The target is septation protein SpoVG from Pelotomaculum.

Target sequence: MKNHRLDQRVNPDSIEVKTEVDRKLSLDPSYIVRYQLFEDGSFIGDGVVQYHREASHNDIAIPGWIKKTDGSPLPEEILKNIKREIAQAAIQYINQRRQPEK

Starting binder: EVVEEEDGGRRRRRYAPTTTFDVVDEEGNEYSFTFVLLYDEVEEDGIREITIRLLVIIERAGGRPEVIKYLLYHERARQ

Computed backbone of the complex, before any changes:
Amino acid sequence: MKNHRLDQRVNPDSIEVKTEVDRKLSLDPSYIVRYQLFEDGSFIGDGVVQYHREASHNDIAIPGWIKKTDGSPLPEEILKNIKREIAQAAIQYINQRRQPEK
Amino acid sequence: EVVEEEDGGRRRRRYAPTTTFDVVDEEGNEYSFTFVLLYDEVEEDGIREITIRLLVIIERAGGRPEVIKYLLYHERARQ
């Protein structure tokens, strides 16, 4: 059983990731994902990455100049979560197209 | 990596080799360029269509990402 203080600290990640797959630029196996990052509702940066369906797990790089609002670099755990959110957006898009491609 | 599909009388071949270059200009500004070459080939009913596009993703500190798309090659011919 976690105490109240630890529960708050376990989820300190206030970095929201908003993603959109660019349908016009994407062509299987290349999927273009636009992302925006927010810390406590404040925009801290955005980018565009290519997700390659066949070789993609390690292709996502978040620019090092994107910082938290206090100017500190993004912690590695947060970076991994951002990359996971981006990859999941591409995967969900791919799966929707494959299944509802009627 | 190449993705090949064949479905009845239709055959499709696609691949998207990708590379990224990190560049620092003479003033020390950092840029990241990602090049995606999009190859798309479809053959159906004796007609082959090949399209090659280039996507250039440009990122820089303090700027917004920019994506430029070029049509490099297009061919449609009866086989």

Every structure and outcome here is a computed prediction, and none has been confirmed by experiment.

## Arg64Glu

Q: What does Arg64Glu, a charge reversal in a binder loop, do?

A: Predicted binding is weaker, so the starting design remains the running best. Arg64 forms a salt bridge with target Asp46, while the mutant has no reliable modelled position. Glutamate probably brings repulsion where there was attraction.

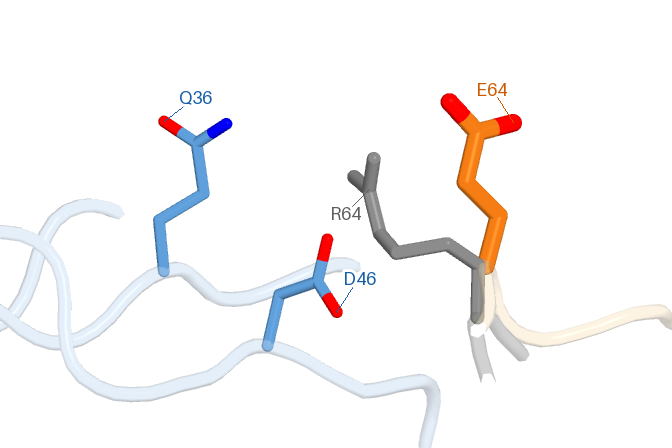
Arg64Glu near target Gln36 and Asp46, with the old side chain gray, the new one orange and target residues blue. These views use one predicted model apiece and draw its polar contacts as dashes; a bond that most other predictions lack is treated as absent in the text.

## Pro65Tyr

Q: How does Pro65Tyr, in the same loop, fare?

A: It weakens predicted binding and is dropped. Pro65 rests against target Asp46, Gly47 and Val48. With tyrosine the docking becomes uncertain, perhaps because this spot suits a compact ring that also restrains the loop.

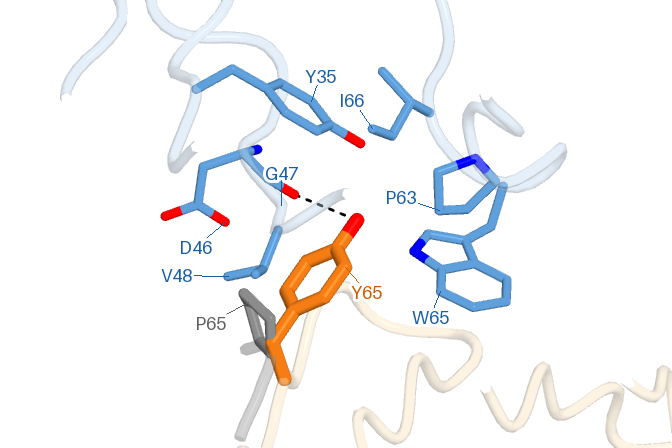
Pro65Tyr with nearby target residues, including Asp46, Gly47 and Val48.

## Arg60Thr

Q: What about Arg60Thr, in the binder's fifth strand?

A: Predicted binding is weaker, and arginine stays. Arg60 only grazes target Trp65, yet the mutant cannot be placed with confidence. So faint a contact does not explain the loss.

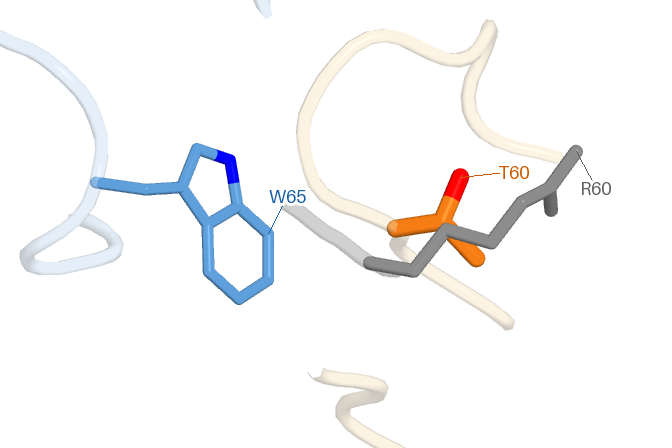
Arg60Thr beside target Trp65.

## Glu59Asn

Q: What happens with Glu59Asn, one position earlier in that strand?

A: Predicted binding is much stronger, making this the running best. Both side chains lie against target Trp65, but asparagine adds a hydrogen bond to the backbone of target Val48. Its shorter, neutral amide can donate hydrogen bonds as well as accept them, which likely suits this target strand. The gain comes despite binder Leu55 losing touch with target Leu25.

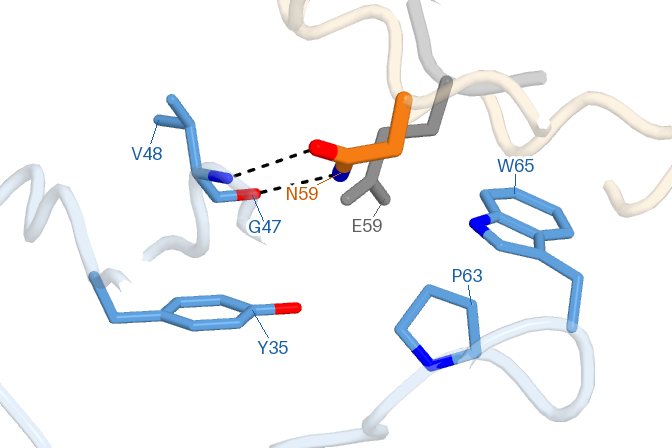
Glu59Asn among target residues including Gly47, Val48 and Trp65.

## Glu1Asn

Q: How does Glu1Asn, at the binder's N-terminus, compare?

A: The mutant is predicted to bind more strongly and becomes the running best. Glu1 hydrogen-bonds to target Ser56, whereas Asn1 just brushes target Glu54. Binder Arg64 also loses its salt bridge to target Asp46. These contacts do not explain a gain, though removing negative charge near Glu54 may help.

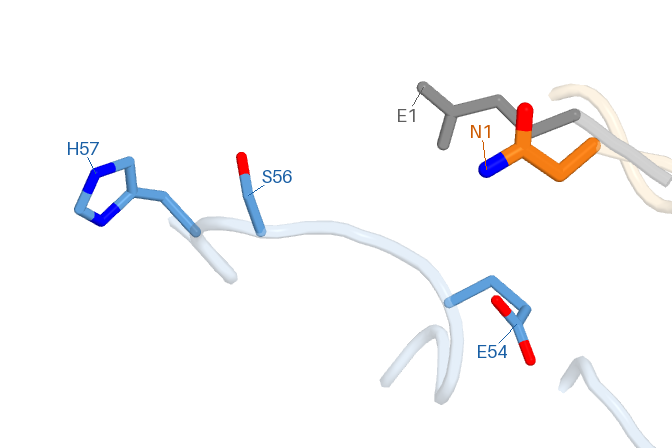
Glu1Asn near target Glu54, Ser56 and His57.

## Asn1Lys+Leu55Val+Pro65Leu

Q: What does Asn1Lys+Leu55Val+Pro65Leu do?

A: Predicted binding is much weaker, and none is kept. Asn1 has little contact to lose, but fifth-strand Leu55 meets target Ile32, and Pro65 covers target Asp46 through Val48. The mutant has no dependable pose. Disturbed packing is plausible, but no single mutation can be blamed.

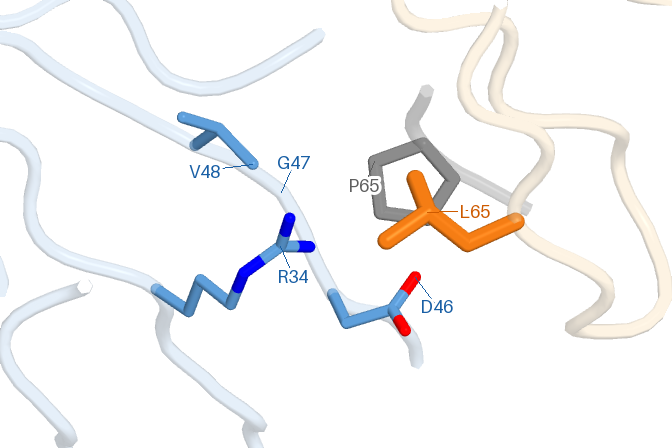
Pro65Leu with target Arg34, Asp46, Gly47 and Val48.

## Asn59Arg

Q: What is the effect of Asn59Arg?

A: It makes predicted binding far weaker, so Asn59 stays. Asparagine bonds to the target's Val48 backbone and leans on its Trp65; with arginine, placement is uncertain. A long, charged side chain probably cannot reproduce that close fit.

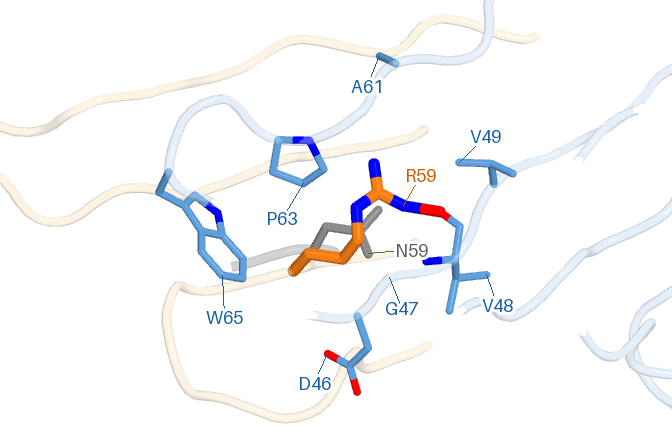
Asn59Arg amid target residues including Val48, Pro63 and Trp65.

## Leu38Thr+Asn59Trp+Arg60Ile

Q: Where does Leu38Thr+Asn59Trp+Arg60Ile land?

A: Its predicted binding is much weaker, and it is set aside. Fourth-strand Leu38 only skims target Leu25, Leu27 and Ser30, as Arg60 skims target Trp65. No convincing complex emerges. Losing the Asn59 hydrogen bond could contribute, but the three effects cannot be separated.

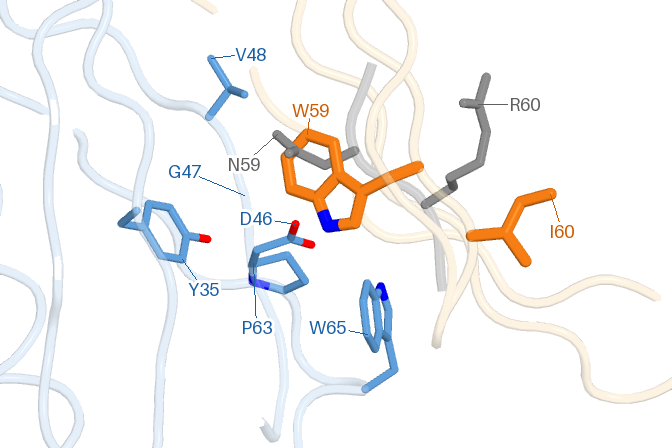
Asn59Trp+Arg60Ile near target residues including Val48 and Trp65.

## Ile57Trp+Asn59Ile+Arg60Tyr

Q: And Ile57Trp+Asn59Ile+Arg60Tyr, all in the fifth strand?

A: Predicted binding is far weaker, leaving the running best unchanged. The mutant's pose is unreliable. Tryptophan may crowd the place where Ile57 meets target Val48, and isoleucine cannot make the side-chain hydrogen bond of Asn59. Replacing Arg60, near target Trp65, may add to the cost.

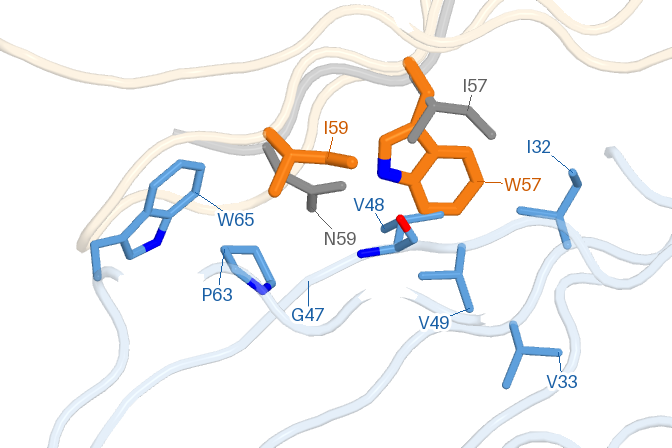
Ile57Trp+Asn59Ile laid onto the earlier design's pose, with target residues including Ile32, Val48 and Trp65.

## Arg14Thr

Q: What does Arg14Thr do in the second strand?

A: Binding is predicted to be weaker, and Arg14 is retained. Arginine lies along target Leu27 and Pro29. Threonine trades that packing for a hydrogen bond to the target's Asp28 backbone, and binder Asn1 gains one to its Glu54 backbone. The nonpolar contact seems worth more than these bonds.

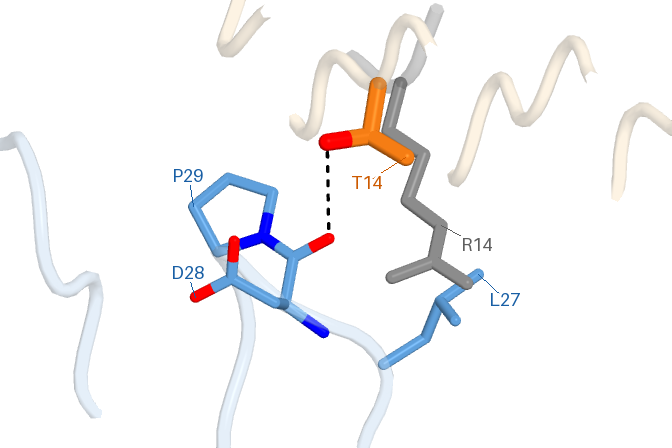
Arg14Thr beside target Leu27, Asp28 and Pro29.

## Arg60Lys

Q: How does Arg60Lys, which keeps the positive charge, fare?

A: Predicted binding is much weaker, so it is dropped. Either residue makes only glancing contact with target Trp65. Elsewhere, binder Val3 loses target Pro29 and Glu54, binder Ala16 also loses Pro29, and binder Glu4 approaches the like-charged target Asp28. Arg60 may therefore influence how the whole binder sits.

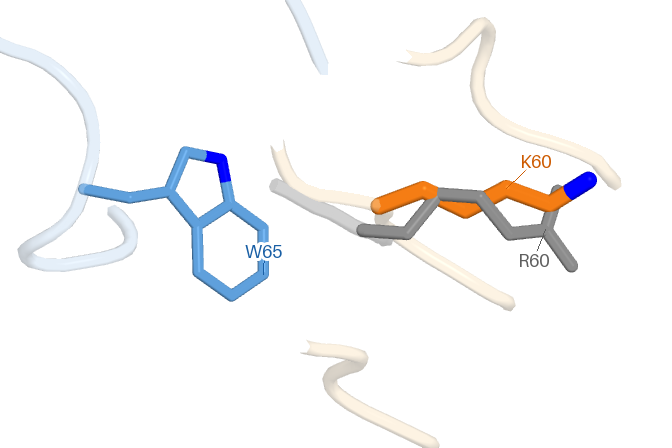
Arg60Lys next to target Trp65.

## Glu30Phe

Q: What comes of Glu30Phe, in the fourth strand?

A: It greatly weakens predicted binding, and Glu30 stays. Both residues press against target Trp65, so the local contact offers no explanation. Binder Val3 and Ala16 again lose target Pro29, and Val3 loses target Glu54, suggesting a wider shift.

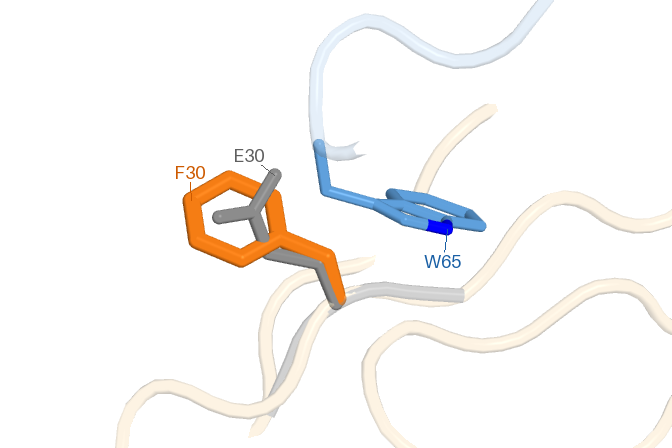
Glu30Phe next to target Trp65.

## Val3Glu+Asp7Glu+Ser32Gln

Q: What does Val3Glu+Asp7Glu+Ser32Gln bring?

A: Predicted binding is about the same, and the running best stands. In the first strand, Val3 touches target Pro29 and Glu54. Glu3 forms a salt bridge with target Arg53 but sits near the target's acidic Asp28 and Glu54, while position 7 has no lasting contact either way.

In the fourth strand, Ser32 grazes target Trp65, whereas Gln32 rests on it and hydrogen-bonds to the target's Ala61 backbone. Binder Arg14 and Asp40 lose target Leu27. Gains and losses may cancel.

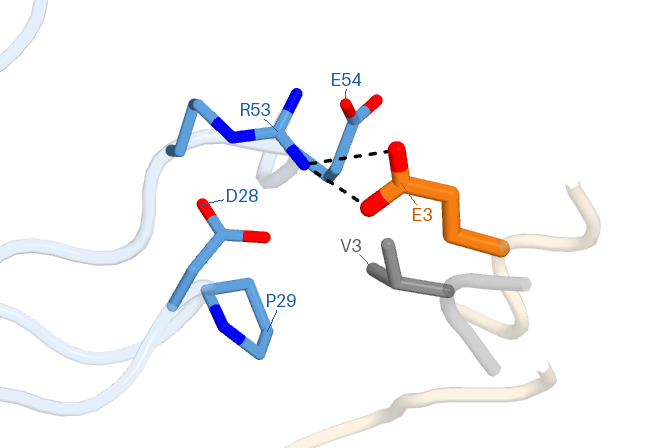
Val3Glu with target Asp28, Pro29, Arg53 and Glu54.

## Arg14Leu+Leu55Val+Asn59Val

Q: How does Arg14Leu+Leu55Val+Asn59Val compare?

A: Far weaker predicted binding rules it out. Three contact points change together: Arg14 at target Leu27 and Pro29, Leu55 at target Ile32, and Asn59 at target Val48 and Trp65. The docking is uncertain, and valine's inability to replace the Asn59 hydrogen bond is only one possible cause.

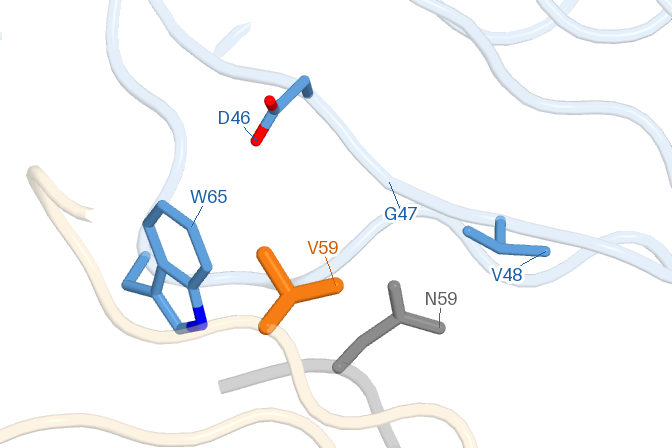
Asn59Val with target Asp46, Gly47, Val48 and Trp65.

## Thr18Ser+Ser32Gln+Arg53Thr

Q: What happens with Thr18Ser+Ser32Gln+Arg53Thr?

A: Predicted binding is stronger, and all three enter the running best. Third-strand Ser18 preserves threonine's hydrogen bond to target Gln50, and binder position 53 makes no persistent contact before or after. Gln32 reaches farther than serine, bonding to the target's Ala61 backbone and settling against its Pro63 and Trp65.

The backbone of binder Ala16 also gains a hydrogen bond to target Gln50, and binder Arg64 regains its salt bridge to target Asp46. Gln32 is a plausible contributor, but the credit belongs to the set.

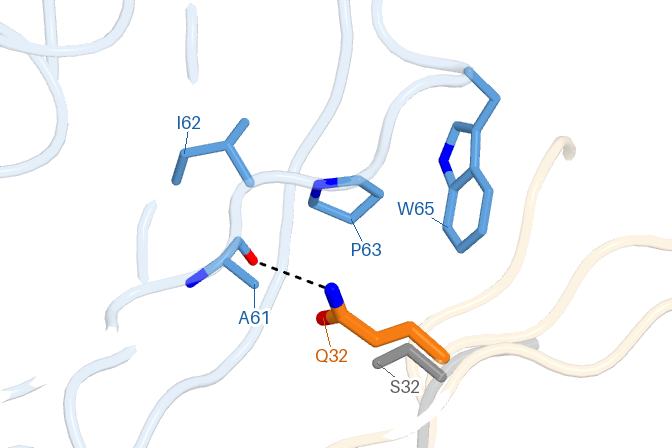
Ser32Gln with target Ala61, Ile62, Pro63 and Trp65.

## Arg14Val

Q: What does Arg14Val do to this design?

A: Predicted binding is essentially unchanged, and Arg14 stays. Valine keeps the packing against target Leu27 and Pro29 but lacks the hydrogen bond arginine now makes to the target's Asp28 backbone. Alongside the threonine result, this suggests that packing matters most here.

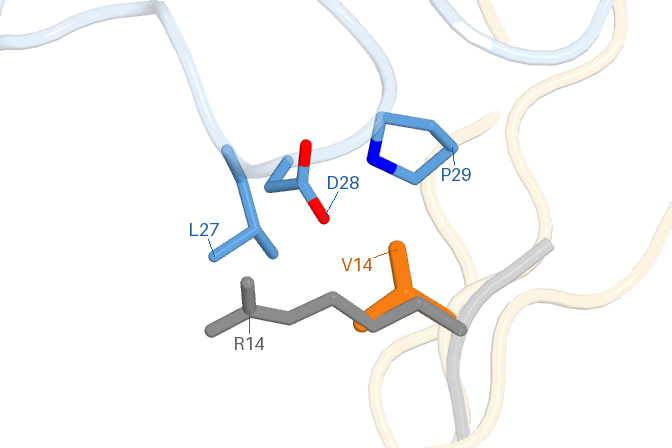
Arg14Val beside target Leu27, Asp28 and Pro29.

## Arg64Ala

Q: What follows from Arg64Ala?

A: Predicted binding holds about level, and the mutation is not adopted. The salt bridge to target Asp46 disappears, and alanine finds no regular partner. The bridge apparently adds little, as is common for charge pairs exposed to water.

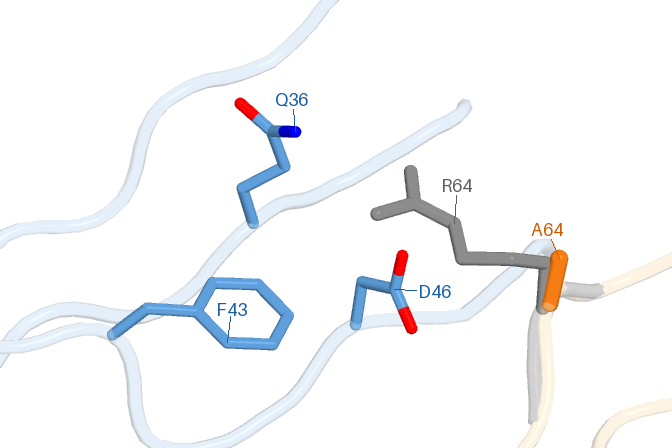
Arg64Ala near target Gln36, Phe43 and Asp46.

## Arg64Lys

Q: And Arg64Lys?

A: There is no clear change in predicted binding, so Arg64 remains. Lysine keeps the charge but does not sustain the bridge to target Asp46. Of the replacements tried here, only glutamate hurts, albeit in an earlier design, so avoiding repulsion seems more important than pairing charges.

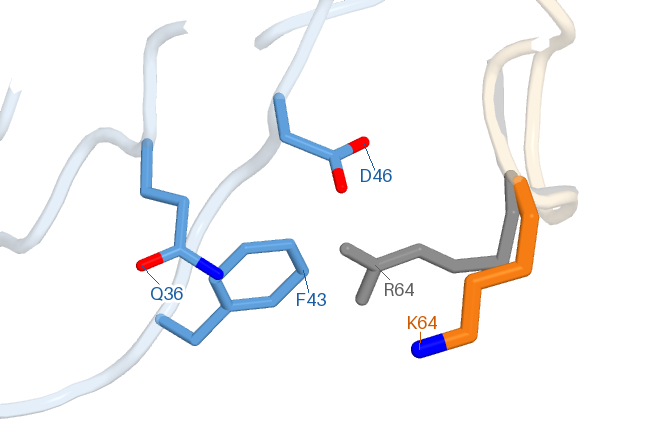
Arg64Lys near target Gln36, Phe43 and Asp46.

## Asn1Tyr+Ala16His+Glu30Tyr

Q: What do the three rings of Asn1Tyr+Ala16His+Glu30Tyr do?

A: They leave predicted binding about the same and are not carried forward. Tyr1 lies against target His52, Glu54 and Ala55, where asparagine hardly reaches. Loop residue His16 keeps alanine's contact with target Pro29, adds target Leu27 and Ser30, and hydrogen-bonds to Ser30 in place of target Gln50. Tyr30 still meets target Trp65, while binder Asp40 loses Leu27. Broader contact need not mean a better fit.

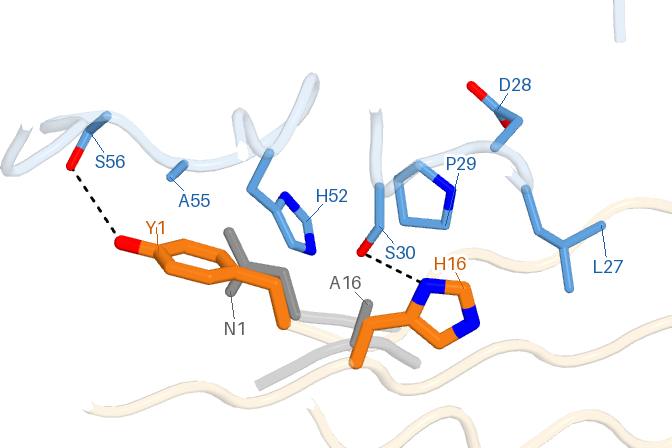
Ala16His+Asn1Tyr with target residues including Leu27, Pro29, Ser30, His52 and Ala55.

## What SpoVG wants from a binder

The best design overall carries Glu1Asn+Thr18Ser+Ser32Gln+Arg53Thr+Glu59Asn, and its predicted binding is much stronger than the starting binder's.

Final binder: NVVEEEDGGRRRRRYAPSTTFDVVDEEGNEYQFTFVLLYDEVEEDGIREITITLLVIINRAGGRPEVIKYLLYHERARQ

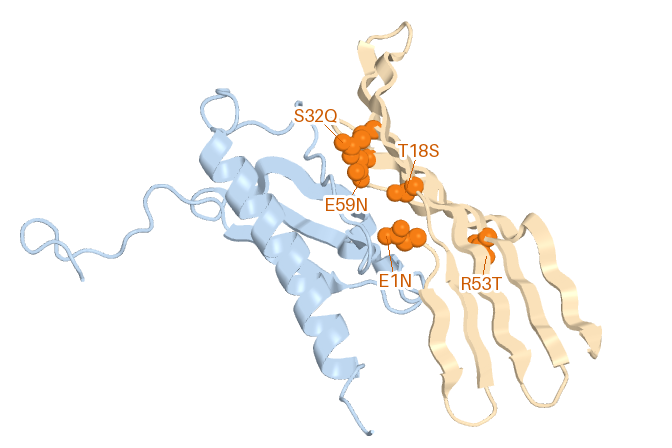
The final complex, with the target pale blue, the binder pale orange and side chains that differ from the start as orange spheres.

Above all, the predictions favor a short, neutral amide at binder position 59, where asparagine bonds to the target's Val48 backbone and lies against its Trp65. Every mutant that replaces this asparagine has much weaker predicted binding, though only arginine is tested alone.

Nearby, the favored design keeps nonpolar binder residues: Ile57, Pro65 and Val67 around target Val48, and Leu55 on target Leu25 and Ile32. Of these, only the compact Pro65 is tested individually. Polar binder residues extend the interface, with Gln32 reaching the target's Ala61 backbone and Ser18 its Gln50, both favored as part of a set. Binder position 14 appears to need a side chain that can cover target Leu27 and Pro29, as arginine and valine do, and position 1 does better with asparagine than glutamate.

The predictions argue against glutamate at binder position 64, opposite target Asp46, and against bulky tyrosine at 65. They also disfavor phenylalanine at binder position 30 and replacing binder Arg60, even with lysine, although local contacts explain neither preference.